# Nanobody edits against an HI0074 family protein

The target was a nucleotidyltransferase substrate binding/HI0074 family protein from an unclassified Synechococcus.

Target sequence: MAESDVRWLQRLENYGRALGTLERAIQLAQTRALSELEQQGLIQAFEFTHELSWLLLKDFLVNQGVSGISGSRDAVREAVVRELLPAGTETTWMAMIRSRNLTSHSYNPAIAREIADLIVSQSIDALQALQQELQRRAAPPC

Starting nanobody, numbered sequentially along the chain: EVQLVESGGGVVQPGGSLRLSCVASRISISDLIIAWYRQTPGNQRDWLATITMKGSTSYADSVKGRFTVSRDNAKNTVYLQMNSLRPEDTALYYCRDLGYEYWGQGTLVTVSS

In silico complex, binder last:
Amino acid sequence: MAESDVRWLQRLENYGRALGTLERAIQLAQTRALSELEQQGLIQAFEFTHELSWLLLKDFLVNQGVSGISGSRDAVREAVVRELLPAGTETTWMAMIRSRNLTSHSYNPAIAREIADLIVSQSIDALQALQQELQRRAAPPC
Amino acid sequence: EVQLVESGGGVVQPGGSLRLSCVASRISISDLIIAWYRQTPGNQRDWLATITMKGSTSYADSVKGRFTVSRDNAKNTVYLQMNSLRPEDTALYYCRDLGYEYWGQGTLVTVSS
Repeated sequence: MAESDVRWLQRLENYGRALGTLERAIQLAQTRALSELEQQGLIQAFEFTHELSWLLLKDFLVNQGVSGISGSRDAVREAVVRELLPAGTETTWMAMIRSRNLTSHSYNPAIAREIADLIVSQSIDALQALQQELQRRAAPPC
Repeated sequence: EVQLVESGGGVVQPGGSLRLSCVASRISISDLIIAWYRQTPGNQRDWLATITMKGSTSYADSVKGRFTVSRDNAKNTVYLQMNSLRPEDTALYYCRDLGYEYWGQGTLVTVSS
């Protein structure tokens, strides 16, 4: 078996663990205000989950014979073209890339607070939908 | 992609004022975190001021009290109001969307008698 034949399944497992951590952080934020330290933890969980999300897309697409995916924008665009991601969600995925870029400025407390709020309000549905879709595709056909 | 255009630069006497504009296209300015920078020849770009999505502002010590960043969502514009200008404020001024890392062409401010 070629190494690429199993890589996206391993990535999906790792993605699920990262997404679980992000989900717990978002749930905490929905029950009370986060401390500055907790905001950084939420931001880090988002950074890691988002990184794994586009690497997961890339690994799946490579397994399907796609080449030339060099970054997160490429992975999202190709995933939409191949109906791995719904076409109506491309703007959401591009917004997450913007949010990920903003996290490099999280040393500023006002920016960190606003990024944390943005992550809580915008990101989780698309990330959960990706997990669900690839779990569906990982299931054996009957 | 976000497109940002700076304007409002010019020549002004010491002690004078200018207002710079940063106009966004293809996205609402209220969804951006906008920072102003300036650059003199041979130097790196210096950060001056930031306005966040919710309107929080911050300033470099060198301009605090003299410069004010503000936003007009109806005009899709961020402003930099520069008061009590000094010759050392002479520079090329840029606005930047921190989420995209795009730099505009800049607008030149010259403070001279």

All structures and binding effects described here were computed rather than measured.

## Lys54Met and Gly99Thr

The binder's Lys54 (CDR2) formed a salt bridge with target Asp117 and met target Glu114 through packing and a backbone hydrogen bond. Its Gly99 (CDR3) made a backbone hydrogen bond to target Asn101. Together, Lys54Met and Gly99Thr were a large predicted regression from the reference (the best design so far, here the start). No reliable pose emerged. Methionine removed a positive charge and threonine added branched bulk, so either could have been responsible.

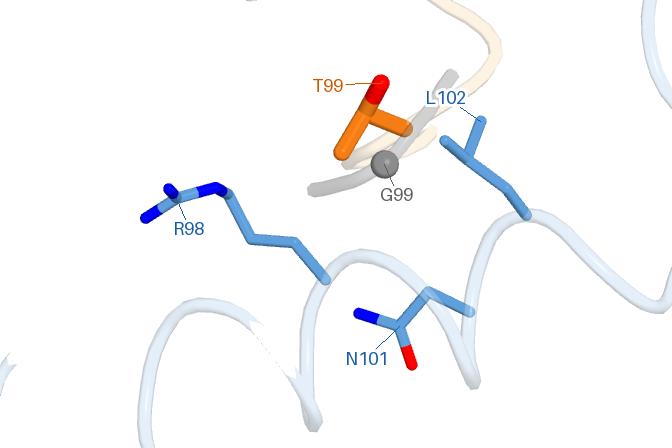
Gly99Thr with target Arg98, Asn101 and Leu102; close-ups show the old side chain in gray, the new in orange and target residues in blue. Each close-up shows one of several predicted models, with close polar atoms joined by dashes; the text goes by what most predictions agree on, which may be fewer bonds.

## Leu32Asn and Ser58Gly

The binder's Leu32 (CDR1) grazed target Arg98, and its Ser58 (CDR2) grazed target Asn108. For the mutant with Leu32Asn and Ser58Gly, predicted affinity declined sharply. The complex could not be modelled confidently. Such faint contacts did not explain this, though either edit may have unsettled its loop.

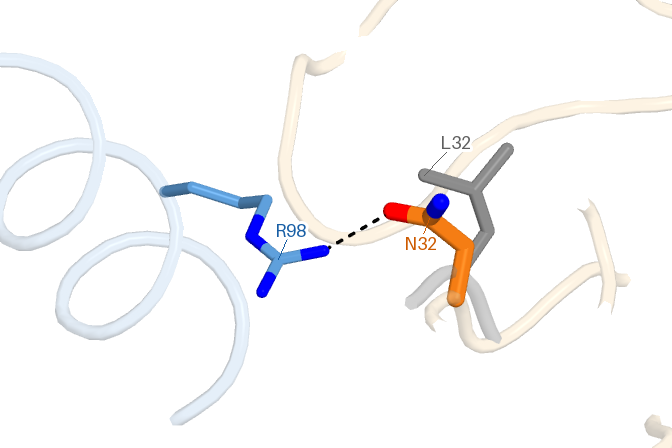
Leu32Asn with target Arg98.

## Ile29Val

The binder's Ile29 (CDR1) had no lasting target contact. Following Ile29Val, predicted binding was enhanced, and this mutant became the reference. Valine also stayed clear of the target, so the effect was presumably indirect. Binder Glu101 gained a salt bridge to target Arg73 and a hydrogen bond to target Asn101, while binder Met53 stopped packing against target Leu118.

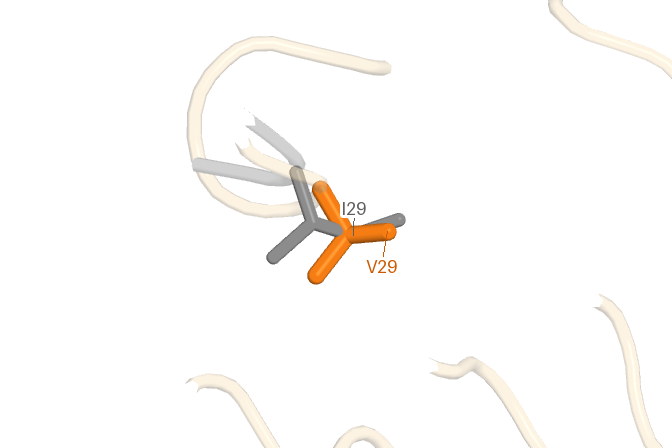
Ile29Val, with no target residue near enough to draw.

## Thr52Lys

The binder's Thr52 (CDR2) hydrogen-bonded to target Glu114 and lay against it. Compared with the reference, Thr52Lys was predicted to make a far poorer binder. No dependable pose was found. Although lysine complements glutamate in charge, it was probably too long for a site that suited a short hydroxyl side chain.

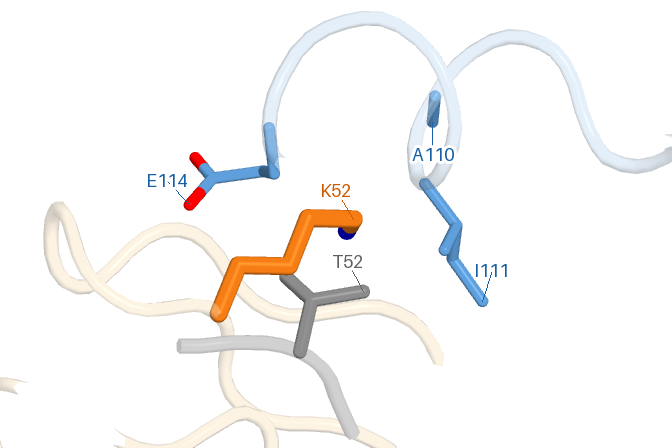
Thr52Lys with target Ala110, Ile111 and Glu114.

## Asp31Val

The binder's Asp31 (CDR1) only brushed target Arg98. The Asp31Val mutant was expected to bind about as strongly as the reference and was not kept. Valine brushed the same arginine, suggesting that the negative charge had added little. Binder Glu101 lost its links to target Arg73 and Asn101 at no evident cost.

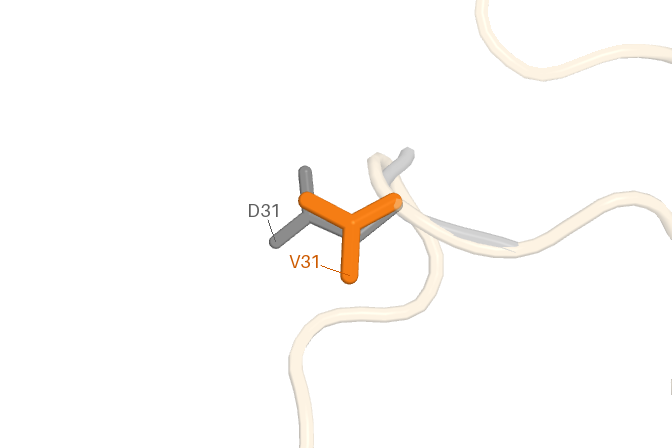
Asp31Val, with no target residue within drawing range.

## Leu98Gly

The binder's Leu98 (CDR3) rested against target His105. Leu98Gly was a severe predicted regression from the reference. The mutant had no convincing pose, probably because glycine left no hydrophobic side chain to cover the histidine ring.

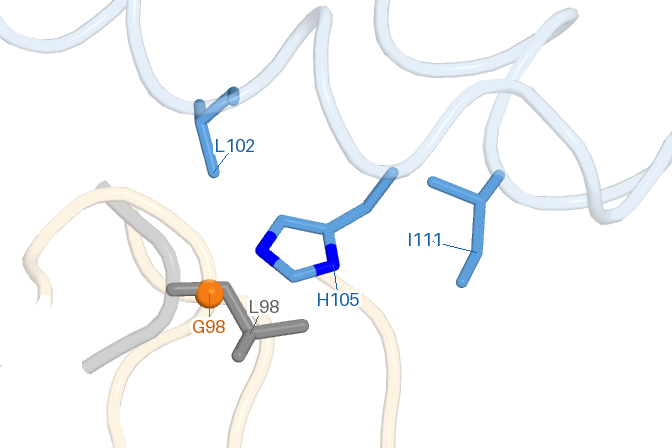
Leu98Gly with target Leu102, His105 and Ile111.

## Tyr100Gln and Glu101Leu

In the binder's CDR3, Tyr100 lightly touched target Arg73 and Asn101, while Glu101 formed a salt bridge with the former and a hydrogen bond with the latter. With Tyr100Gln and Glu101Leu, predicted affinity held roughly steady, and the reference stayed. The glutamine only grazed target Asn101, and the leucine made no stable contact. The glutamate's bonds therefore looked dispensable.

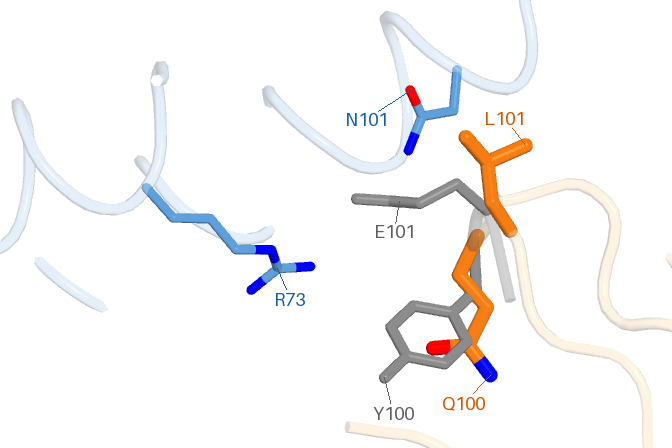
Tyr100Gln and Glu101Leu with target Arg73 and Asn101.

## Gly99Arg

The binder's Gly99 held target Asn101 through its backbone. Following Gly99Arg, predicted binding was greatly reduced. No trustworthy pose remained. Arginine likely crowded the target helix and brought a positive charge too near target Arg98.

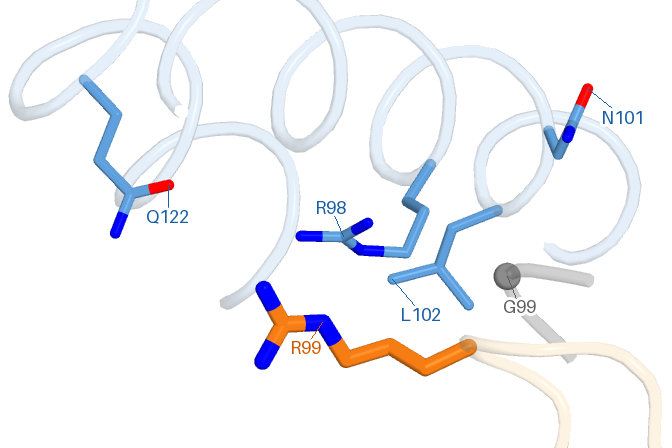
Gly99Arg with target Arg98, Asn101, Leu102 and Gln122.

## Tyr100Arg

The binder's Tyr100 skimmed target Arg73 and Asn101. Tyr100Arg was predicted to leave binding essentially unchanged and was set aside. The new arginine sat near the like-charged target Arg73, and binder Glu101 lost both its bonds, while binder Met53 regained target Leu118. This part of the interface appeared forgiving, perhaps because solvent screened the charges.

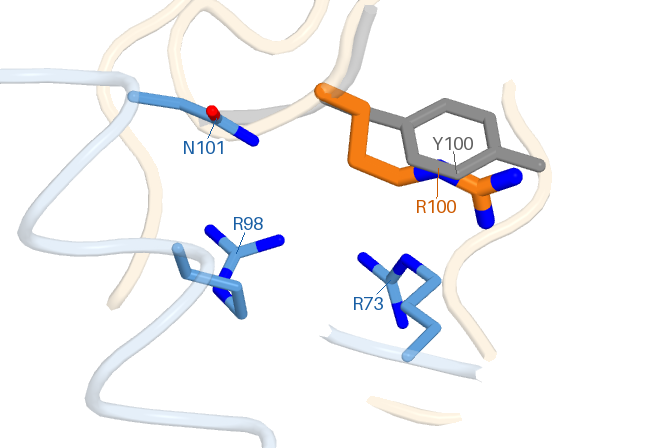
Tyr100Arg with target Arg73, Arg98 and Asn101.

## Arg96Pro

The binder's Arg96 (CDR3) made marginal contact with target His105. The Arg96Pro mutant was expected to bind much like the reference, which was retained. Proline had no persistent target contact. Binder Asp31 gained a backbone hydrogen bond to target Arg98, and binder Glu101 lost its bond to target Asn101. The original arginine seemingly contributed little.

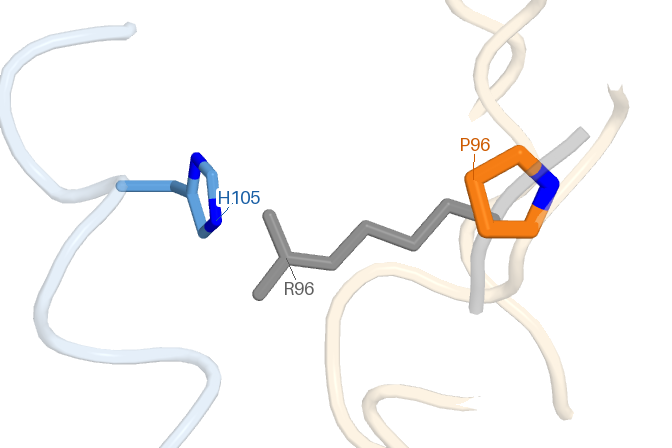
Arg96Pro with target His105.

## Gly99Ala

The binder's Gly99 offered only its backbone hydrogen bond to target Asn101. Gly99Ala was a predicted improvement and, joining Ile29Val, became the reference. Alanine kept that bond and nestled against target Arg98 and Leu102. Binder Leu98 gained a backbone hydrogen bond to target His105 and binder Met53 regained target Leu118, while binder Glu101 lost both its bonds. A methyl group apparently filled a space too tight for arginine.

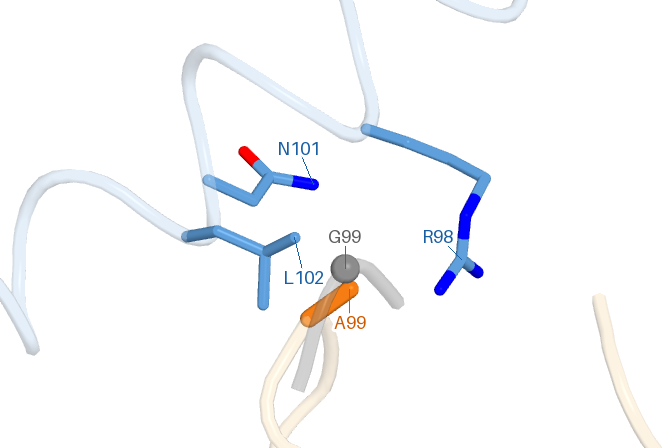
Gly99Ala with target Arg98, Asn101 and Leu102.

## Leu98Asn

The binder's Leu98 now met target His105 through both packing and a backbone hydrogen bond. For the Leu98Asn mutant, predicted affinity fell steeply. The pose shifted, leaving asparagine in faint contact with target Leu102. Asparagine is close to leucine in size but polar, so the site probably needed hydrophobic surface as well as bulk.

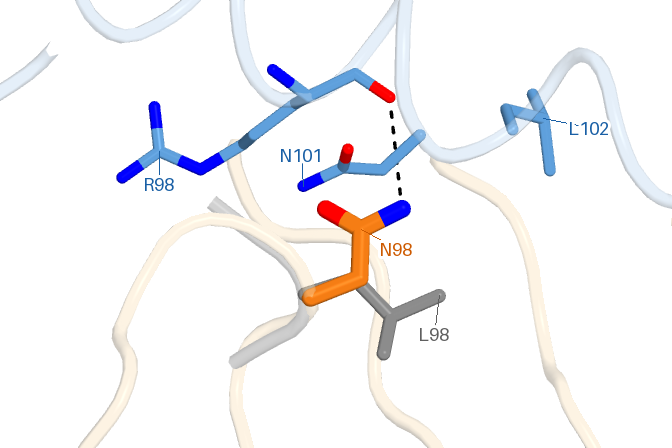
Leu98Asn with target Arg98, Asn101 and Leu102, the old binder overlaid on the new pose.

## Ile27Gln and Ile33Val

In the binder's CDR1, Ile27 grazed target Arg98, and Ile33 packed against target Leu102 and Ile111. Following Ile27Gln and Ile33Val, predicted binding was enhanced, and both edits entered the reference. Each new residue kept its predecessor's contacts, while binder Thr52 lost its packing against target Glu114. The contacts did not explain the gain, and neither edit could be credited alone.

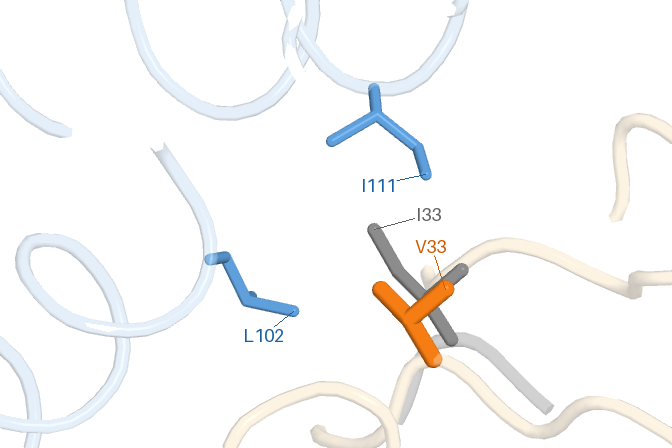
Ile33Val with target Leu102 and Ile111.

## Leu32Asp

The binder's Leu32 lay just within reach of target Arg98. Against the reference, Leu32Asp was predicted to give a poorer binder. Aspartate still only grazed the arginine, and binder Asp97 lost its salt bridge to it. New contacts from binder Met53, Tyr100 and Glu101 to target Leu102, Arg98 and His105, respectively, did not compensate. Leucine may have helped hold the loops in place, which would also fit the earlier mutant containing Leu32Asn.

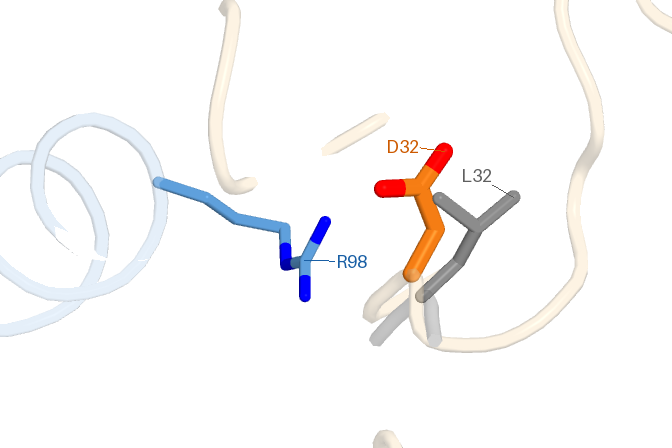
Leu32Asp with target Arg98.

## Asp97Tyr

The binder's Asp97 (CDR3) formed a salt bridge with target Arg98. The Asp97Tyr mutant was expected to bind far less strongly. It could not be placed with confidence, probably because a bulky neutral ring had replaced the arginine's compact, charged partner.

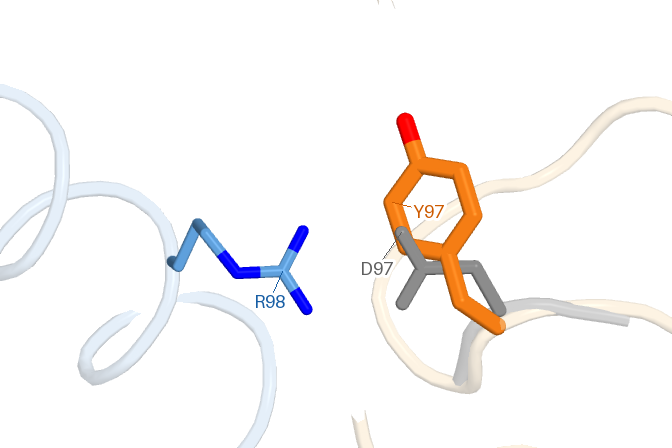
Asp97Tyr with target Arg98, the mutant overlaid on the earlier design's pose.

## Ser58Thr

The binder's Ser58 made glancing contact with target Asn108, a loop residue. Ser58Thr brought no appreciable predicted change and was not carried forward. Threonine touched the asparagine just as lightly, and binder Thr52 again packed against target Glu114. The extra methyl group seemed to matter little at this edge.

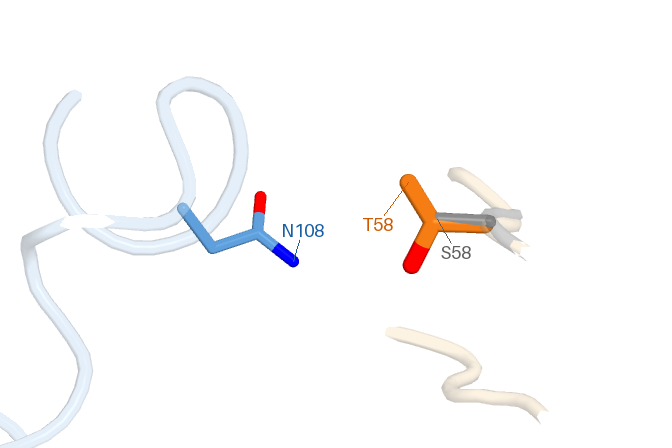
Ser58Thr with target Asn108.

## Asp31Glu and Asp97Tyr

The binder's Asp31 brushed target Arg98, the salt-bridge partner of its Asp97. For the mutant with Asp31Glu and Asp97Tyr, predicted affinity dropped heavily. No credible pose was obtained. Asp97Tyr alone had done the same, so it was the likely cause, and the longer acid in CDR1 offered no rescue.

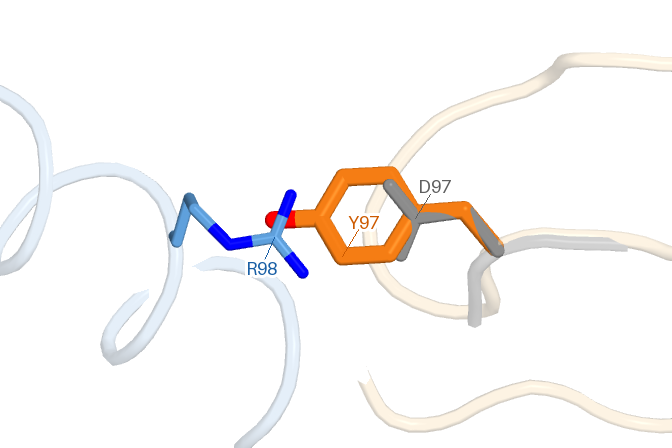
Asp97Tyr with target Arg98, the double mutant overlaid on the earlier design's pose.

## Leu98Ser and Ala99His

The binder's Leu98 covered target His105 and its Ala99 lay against target Arg98 and Leu102, with backbone hydrogen bonds to target His105 and Asn101, respectively. Following Leu98Ser and Ala99His, predicted binding was drastically reduced. The pose became uncertain. Either edit might have sufficed, since serine removed hydrophobic surface and histidine put a ring into an apparently narrow space.

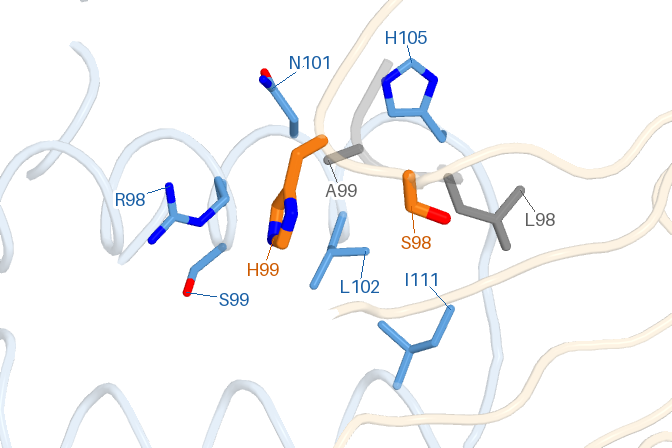
Leu98Ser and Ala99His with target Arg98, Ser99, Asn101, Leu102, His105 and Ile111.

## The best design

The best design carried Ile27Gln, Ile29Val, Ile33Val and Gly99Ala. It had a confidently modelled interface and was predicted to bind far better than the start.

Final sequence: EVQLVESGGGVVQPGGSLRLSCVASRQSVSDLVIAWYRQTPGNQRDWLATITMKGSTSYADSVKGRFTVSRDNAKNTVYLQMNSLRPEDTALYYCRDLAYEYWGQGTLVTVSS

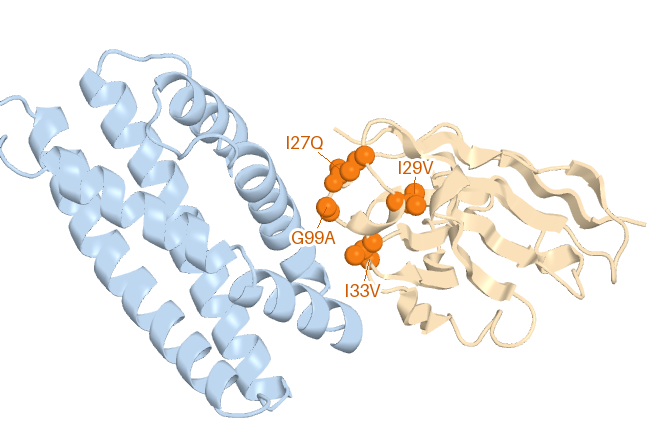
The final complex, with the target pale blue, the binder pale orange and side chains that differ from the start as orange spheres.

## What the target wants

The predictions favored a closely fitted CDR3 against the helical stretch from target Arg98 to His105. Binder position 97 suited an aspartate paired with target Arg98, and position 98 a hydrophobic leucine on target His105. Position 99 needed a very small residue, best alanine, with its backbone bonded to target Asn101.

In CDR2, the models favored the short hydroxyl side chain of Thr52 and the backbones of Met53 and Lys54 bonding to target Glu114. The methionine also packed against target Leu118, and the lysine paired with target Asp117, though neither was edited alone. In CDR1, a branched hydrophobic residue at binder position 33 covered target Leu102 and Ile111, and valine was preferred to isoleucine at 29, away from the target.

Binder positions 31, 58, 96, 100 and 101 each tolerated some change, even Tyr100, which hydrogen-bonded to target Arg73 in the final model. The predictions argued against giving the binder aspartate at 32, lysine at 52, tyrosine at 97, glycine or small polar residues at 98, or bulky side chains at 99.